Client: How can a small helical binder grip a site made largely of polar loops, with only scattered hydrophobic side chains? The target is isopentenyl-diphosphate delta-isomerase from Bacteroidales.

Target sequence: MENIATVSHEDQITGYAQKLLVHQQGLLHRAFSVVIFNSAGEILMQKRAATKYHSGGLWTNTCCSHLVEGKDMENYMHERLKHEMGFDCELQFAFSFHYTANFDNGLIENEIDHVYTGKWNGTPLPDPSEADDYRWATLDEIKAEMKNSPDSFTYWFKEIIFRLSSL

Starting minibinder: MKKSFTEEEVIEAFKQFVEKYEVEIEGSYSEESYKKALAGANPILLEEFHDFVRDELGFSSLEVRAFQKSVKEVREKLKQ

Co-folded model of the target and the binder:
């Protein structure tokens, strides 16, 4: 089982703890999210595999993960992108944000999410254990869909889209 | 390609996961205790179980997906 990075409110790594403990106690921890654009300005979304235990079947950004112990975050982002979607590209830091969310079973997400963007034109090869589908859509199309069917999207993706819309 | 896993295969894999990582479960280390623990497992524990299966049991991506589906089906049956 992997330990994930805990952080201070100033986003400094304070330690590492087991994922379950982090979510049982609501410890502030670091994650990253990748958002890929094509040359037409469309965002690459993945549909989380229905078999995923958390937020399965929901649309979300290109890929994301917790920062795990023993991994350099930049290298790990590229590793995860390649694993989940079958490609890699250059990534640039865009912004970070803090959010909290409660799960039905009393678990707590308390997270500083680092959002990275990249540009890539291609057809991804989603890993079937991670994603059921993919789709390219413009920011405006995604915003409209989120307004009409907000429960079809992950919580953090809605936060990411809101912030991208404000830039 | 293996398209599904039996309840016995799912419980055996979960037992290995519990024992290796010393996951806390109620009761003794019995078949019934492992079944109860799997049935009541939260999403984070199940994600860690998924990572164990992928990384330590050597399943392909398609086998991991089939296993996840079988875990959901087994959990539903055990909750009845």
């Amino acid at each position: 089982m992997e330990n994930i990075a805990t952080v201070s409110h100033e986003d400094q790594i304070t330690g590492y703890a087991q994922k379950l403990l982090v979510h049982q106690q609501g410890l502030l921890h670091r994650a990253f999210s990748v958002v890929i654009f094509n040359s037409a300005g469309e965002i690459l979304m993945q549909k989380r595999a229905a078999t995923k235990y958390h937020s399965g079947g929901l649309w979300t950004n290109t890929c994301c993960s917790h920062l795990v112990e023993g991994k350099d975050m930049e290298n790990y982002m590229h590793e995860r992108l390649k694993h989940e979607m079958g490609f890699d590209c250059e990534l640039q830091f865009a912004f970070s944000f803090h959010y909290t969310a409660n799960f039905d079973n009393g678990l707590i997400e308390n997270e500083i999410d680092h959002v990275y963007t990249g540009k890539w034109n291609g057809t991804p090869l989603p890993d079937p254990s991670e994603a059921d589908d993919y789709r390219w859509a413009t920011l405006d199309e995604i915003k409209a869909e989120m307004k009409n069917s907000p429960d079809s999207f992950t919580y953090w993706f809605k936060e990411i889209i809101f912030r991208l819309s404000s830039l | 390609m293996k398209k599904s896993f039996t309840e016995e295969e799912v419980i055996e894999a979960f037992k290995q996961f519990v024992e290796k990582y010393e996951v806390e479960i109620e009761g003794s280390y019995s078949e019934e205790s492992y079944k109860k623990a799997l049935a009541g497992a939260n999403p984070i524990l199940l994600e860690e179980f998924h990572d164990f299966v992928r990384d330590e049991l050597g399943f392909s991506s398609l086998e991991v997906r089939a296993f996840q589906k079988s875990v959901k089906e087994v959990r539903e049956k055990l909750k009845q």

Consultant: It has to combine nonpolar packing with hydrogen bonds that compensate for displaced water. Binder helices 3 and 4 provide most of the starting interface. All structures and outcomes here are computed predictions, not assay measurements.

Client: What about Lys72 to Thr in binder helix 4? The lysine touches target Thr51 and hydrogen-bonds to the Ala50 backbone.

Consultant: It is predicted to be neutral, so Lys72 stays. Threonine loses both contacts and only grazes target Tyr53, suggesting they are dispensable here.

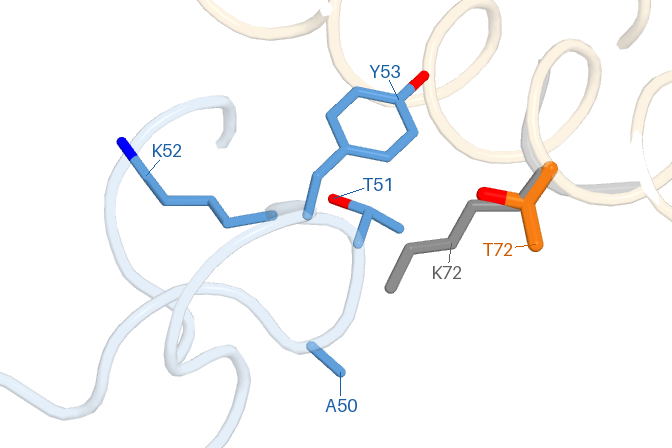
Lys72 to Thr, with the old side chain gray, the new one orange, and target Ala50, Thr51 and Tyr53 blue. The close-ups each come from a single predicted structure, whose polar contacts are dashed; the text goes by what most predictions agree on, which may be fewer bonds.

Client: And Lys69 to Tyr in helix 4, where lysine scarcely reaches target Thr51?

Consultant: Predicted binding is about the same, and the edit is dropped. Tyrosine rests against Thr51, to no evident benefit.

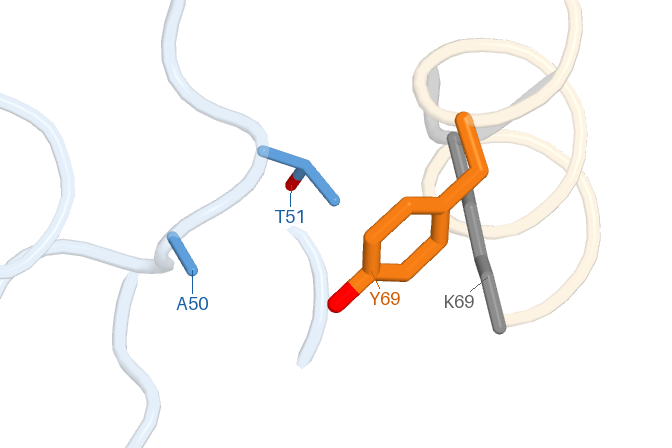
Lys69 to Tyr beside target Ala50 and Thr51.

Client: Pro43 in helix 3 lies against target Tyr53. What does Pro43 to Val do?

Consultant: The modelled interface improves, making this the best design so far. Valine contacts target Tyr53, Phe103 and Asp104, and its backbone hydrogen-bonds to Asp104. Binder Ile44 also reaches Phe103. The wider packing probably helps, as may the backbone NH that proline lacks.

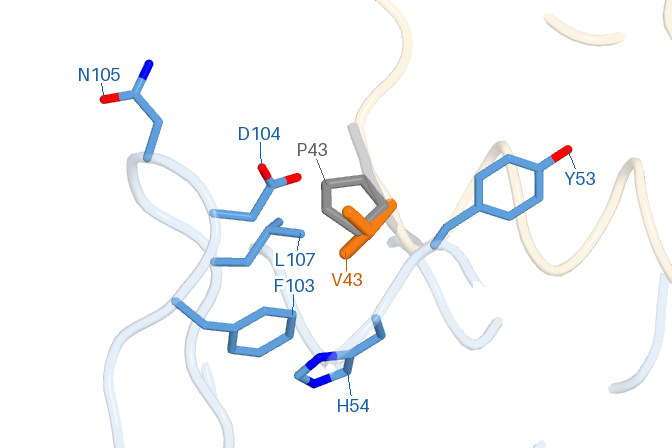
Pro43 to Val with target Tyr53, Phe103 and Asp104.

Client: And Arg65 to Tyr in helix 4? Arginine touches target Thr51 and Pro128, hydrogen-bonds to the Pro128 backbone and forms a salt bridge with Asp132.

Consultant: Predicted binding is weaker, so Arg65 stays. Tyrosine keeps only the Thr51 contact, apparently replacing none of the polar interactions in this candidate.

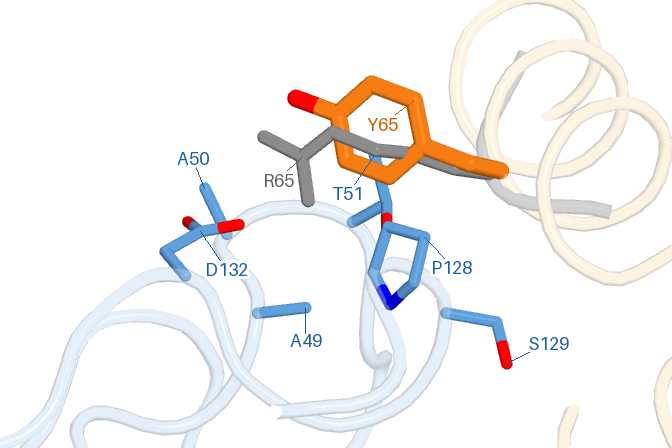
Arg65 to Tyr with target Thr51, Pro128 and Asp132.

Client: What about His50 to Gln in helix 3? Histidine just brushes target Tyr53, Ser129 and Glu130.

Consultant: This candidate is superior by the score and is carried forward. Glutamine merely grazes Tyr53. Binder Glu48 and Arg54 lose salt bridges to the target, while a repulsion between binder Arg54 and target Arg80 disappears. That relief may help, but the contacts offer no clear explanation.

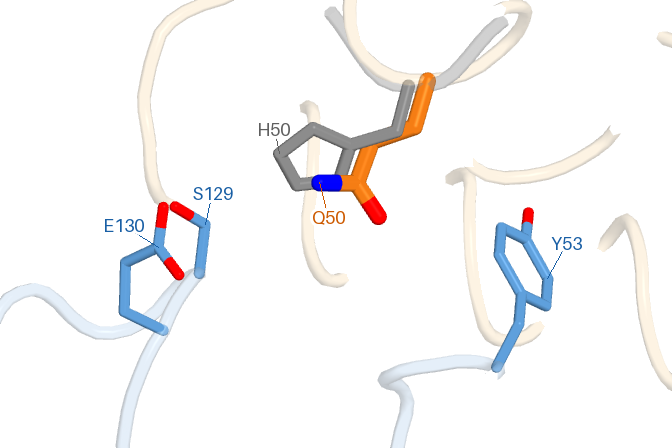
His50 to Gln near target Tyr53, Ser129 and Glu130.

Client: Suppose Glu48 to His, Ser61 to Thr and Val64 to Arg come together. Glu48 in helix 3 touches target Met1 and Lys19. In helix 4, Ser61 hydrogen-bonds to target Asp127 and touches Pro128, while Val64 meets target Ser129.

Consultant: The candidate is a far poorer predicted binder and is discarded. It has no reliable modelled placement, and no single edit can be blamed.

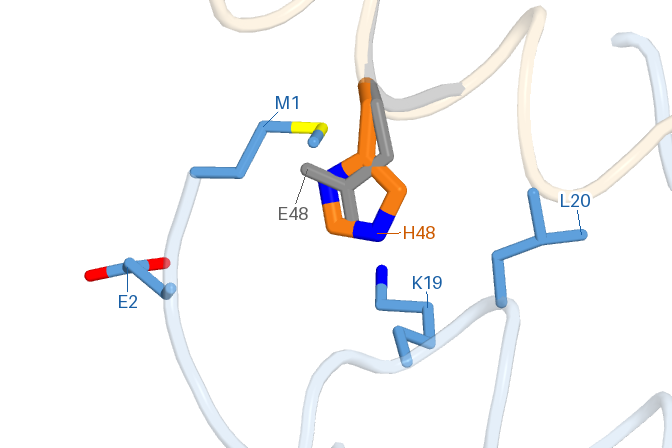
Glu48 to His, overlaid on the earlier design's pose, near target Met1 and Lys19.

Client: And Leu62 to Glu, where helix 4 rests on target Pro128?

Consultant: The score hardly moves, so leucine stays. Glutamate still touches Pro128, perhaps through its methylene groups.

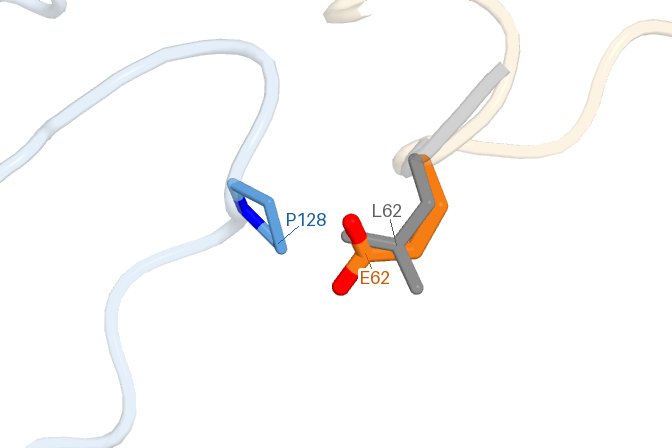
Leu62 to Glu beside target Pro128.

Client: With Gln50 present, how does Arg65 to Tyr fare? Arginine still engages target Thr51, Pro128 and Asp132.

Consultant: Predicted binding is far weaker, and the edit is rejected. The ring touches Thr51 and Pro128, but the salt bridge and backbone hydrogen bond vanish, which likely accounts for the loss.

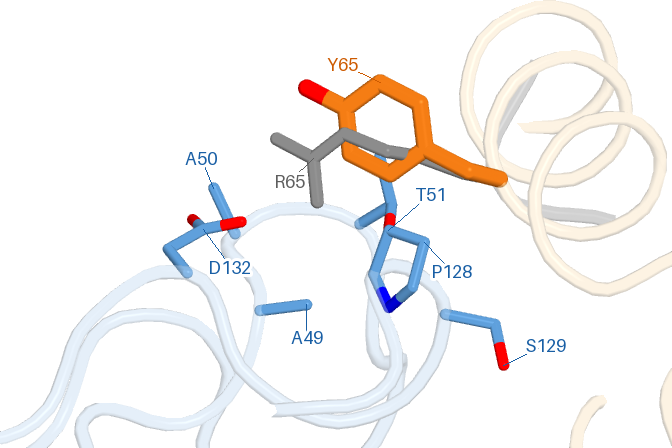
Arg65 to Tyr among target Thr51, Pro128 and Asp132.

Client: What if Glu22 to Asp and Leu46 to Met accompany Arg65 to Tyr? Loop residue Glu22 has no steady target contact, and Leu46 in helix 3 touches target Tyr53.

Consultant: This is far inferior by the score to the best design so far, so none is kept. Asp22 stays out of contact and Met46 retains Tyr53. Tyr65 again lacks arginine's polar bonds, and binder Lys72 loses hydrogen bonds, both plausible costs.

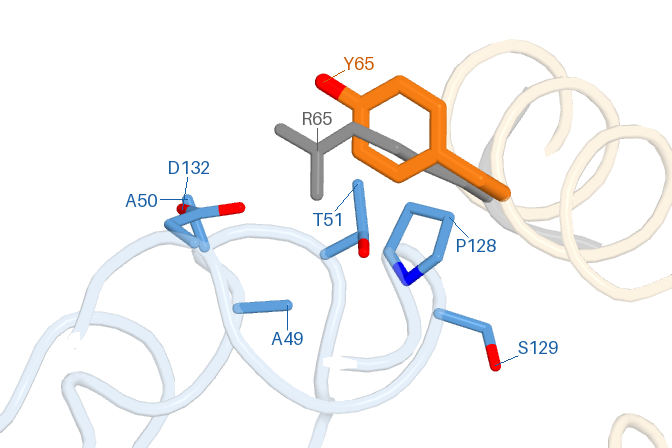
Arg65 to Tyr near target Thr51, Pro128 and Asp132.

Client: Consider Tyr21 to His, Leu46 to Phe and Leu62 to Met. Tyr21 in helix 1 touches target Met1 and hydrogen-bonds to its backbone; the leucines meet target Tyr53 and Pro128, respectively.

Consultant: The modelled interface deteriorates, and the set is dropped. All three keep their partners. Binder Arg65 slips off target Thr51, but the cause remains unclear.

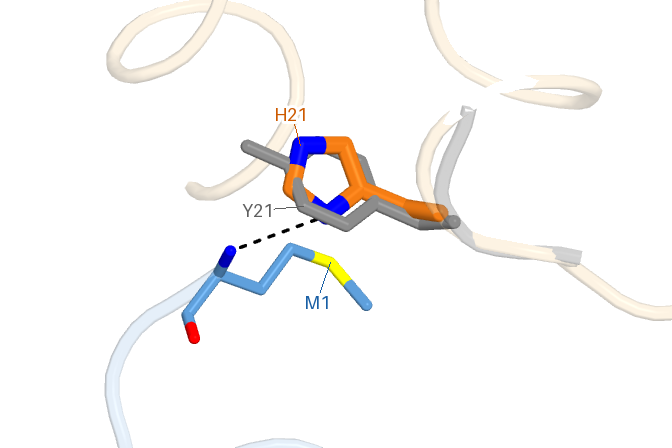
Tyr21 to His beside target Met1.

Client: What about Gln68 to Arg in helix 4? Glutamine lies against target Thr51 and Tyr53, hydrogen-bonding to the threonine.

Consultant: It is predicted to be neutral and is not adopted. Arginine adds contact with target Lys52 and bonds to the Thr51 and Ser129 backbones. Binder Arg65 and Lys72 each give up bonding to the target backbone, possibly cancelling the gain.

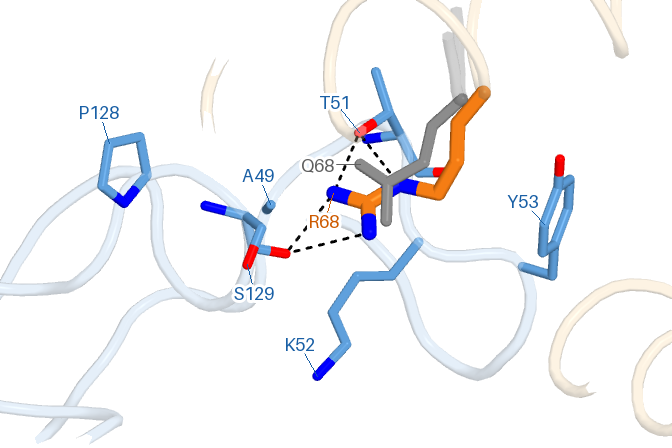
Gln68 to Arg with target Thr51, Lys52, Tyr53 and Ser129.

Client: And Ile44 to Trp, Leu46 to Ile and Asp51 to Trp, all in helix 3? Ile44 nestles among target Lys19, Leu20, His23, Phe103 and Leu107. Leu46 touches target Tyr53, and Asp51 sits near the like-charged target Glu2.

Consultant: Together they are predicted to be strongly deleterious and are discarded. Ile46 keeps Tyr53, and Trp51 reaches target Ser129 and Glu130. Trp44 trades Leu20 and Phe103 for target His54 and His66, while binder Val43 loses target Phe103 and Asp104. The bulky indole may disrupt that snug patch.

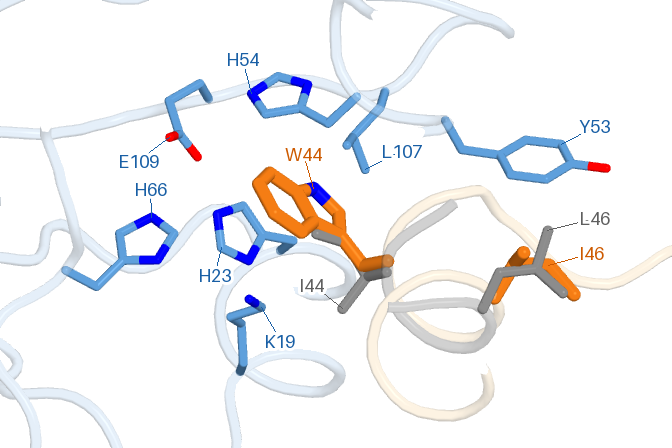
Ile44 to Trp and Leu46 to Ile with target Lys19, His23, Tyr53 and Leu107.

Client: Val64 touches target Ser129. What does Val64 to Ile do?

Consultant: Predicted binding is essentially unchanged, so valine stays. Isoleucine meets the same serine, and its extra carbon seems merely tolerated.

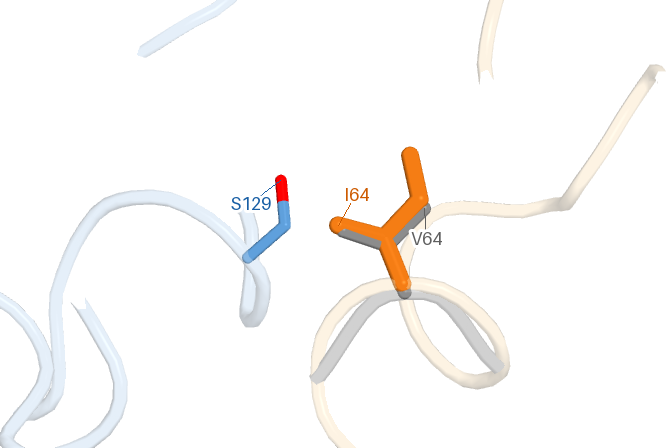
Val64 to Ile beside target Ser129.

Client: How about Phe17 to Val, Gln68 to Leu and Lys72 to Trp? Phe17 in helix 1 touches target Met1. The others touch target Thr51 and Tyr53, with Gln68 bonding to Thr51 and Lys72 to the target backbone from Ala50 to Lys52.

Consultant: The result is a poorer predicted binder and is set aside. Val17 loses Met1, Leu68 retains only packing against Thr51, and Trp72 bonds to Thr51 and Tyr53. Lost packing and reduced hydrogen bonding could both contribute.

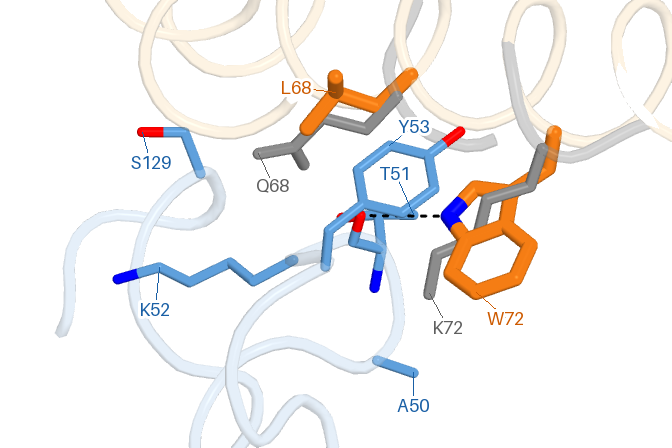
Lys72 to Trp and Gln68 to Leu near target Ala50, Thr51, Lys52 and Tyr53.

Client: And Val43 to Leu? Valine contacts target Tyr53, Phe103 and Asp104.

Consultant: It is inferior by the score, so Val43 remains. Leucine keeps Tyr53 and the backbone bond to Asp104 but loses Phe103, suggesting that valine's compact, branched shape matters too.

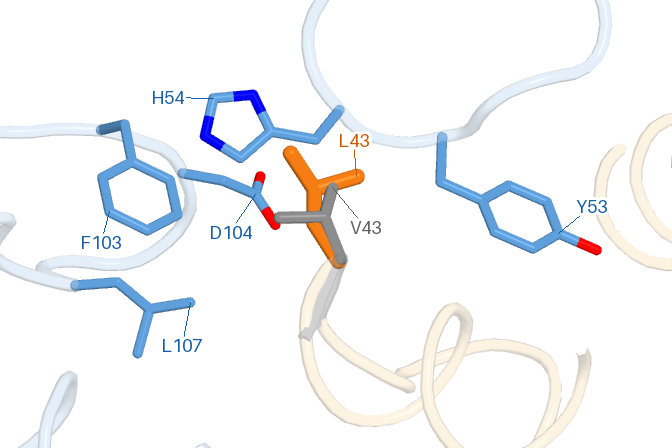
Val43 to Leu with target Tyr53, Phe103 and Asp104.

Client: What of Tyr21 to Trp, Val43 to Ile and Glu48 to Lys? Val43 holds that same patch, Tyr21 touches target Met1, and Glu48 touches target Met1 and Lys19.

Consultant: Predicted binding is far weaker, and none is retained. No trustworthy bound arrangement emerges. Lys48 might repel target Lys19, but the edits cannot be separated.

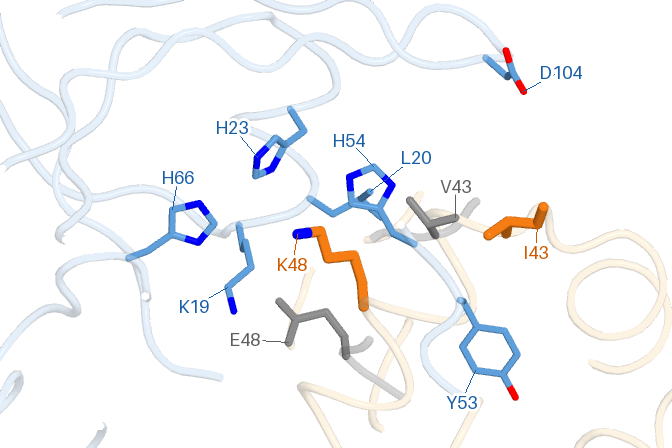
Val43 to Ile and Glu48 to Lys with target Lys19, Tyr53 and Asp104.

Client: Suppose Val64 to Ile, Arg65 to Tyr and Gln68 to Arg are combined. Val64 meets target Ser129, Arg65 engages target Thr51, Pro128 and Asp132, and Gln68 contacts target Thr51 and Tyr53.

Consultant: Predicted binding is stronger, and this becomes the best design so far. Ile64 keeps Ser129. Tyr65 lies against target Ala49, Thr51 and Asp132, now hydrogen-bonding to Asp132. Arg68 adds target Lys52 and a bond to the Ser129 backbone. Singly, on the same design, Ile64 and Arg68 are neutral by the score and Tyr65 is far inferior, so the edits appear to cooperate. Perhaps Arg68 takes over holding the target loop around Ser129 while tyrosine settles against Asp132.

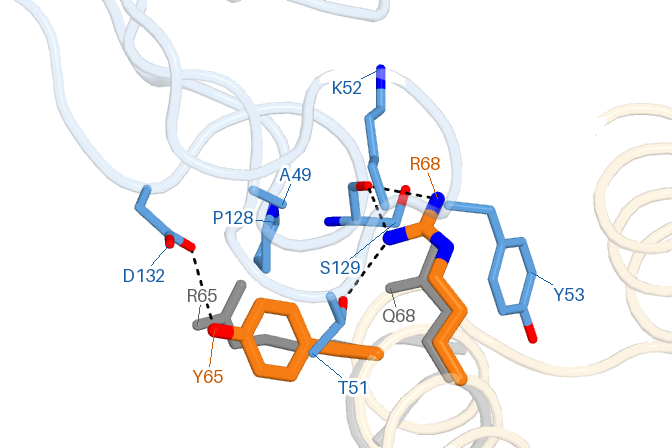
Arg65 to Tyr and Gln68 to Arg with target Ala49, Thr51, Ser129 and Asp132.

Client: And Val53 to Ala, Leu62 to Glu and Val71 to Thr? Binder Val53 in helix 3 has no steady target contact. In helix 4, Leu62 touches target Pro128 and Val71 touches target Tyr53.

Consultant: The modelled interface improves, and all three are kept. Ala53 remains out of contact, Glu62 retains Pro128, and Thr71 only skims Tyr53. These contacts do not explain the gain, and Glu62 alone is neutral in an earlier design.

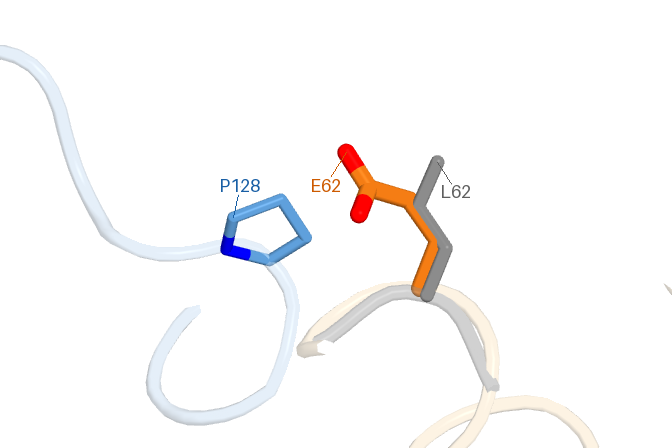
Leu62 to Glu next to target Pro128.

Client: Which design is best overall?

Consultant: That candidate, a far better predicted binder than the start. It carries Val43, Gln50, Ala53, Glu62, Ile64, Tyr65, Arg68 and Thr71, and its interface is modelled with confidence.

Final sequence: MKKSFTEEEVIEAFKQFVEKYEVEIEGSYSEESYKKALAGANVILLEEFQDFARDELGFSSEEIYAFRKSTKEVREKLKQ

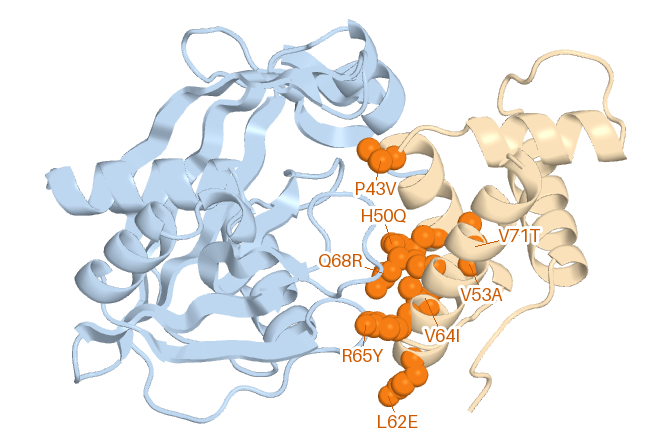
The final complex, with the target pale blue, the binder pale orange and side chains that differ from the start as orange spheres.

Client: What does this target want from a binder?

Consultant: On helix 3, the predictions favor compact, branched hydrophobic residues: Val43 against target Tyr53, with its backbone bonded to target Asp104, and Ile44 among target Leu20, His23, Phe103 and Leu107. They also prefer glutamine to histidine at binder position 50.

On helix 4, they favor hydrogen-bond donors: Ser61 for target Asp127, Tyr65 for target Asp132, and Arg68 for target Thr51 and Ser129. Binder positions 62, 69 and 72 appear more forgiving.

They disfavor leucine at 43, and Tyr65 without its accompanying edits at 64 and 68. Bulk at 44 and replacement of Glu48 also look risky, though that evidence comes only from combined edits.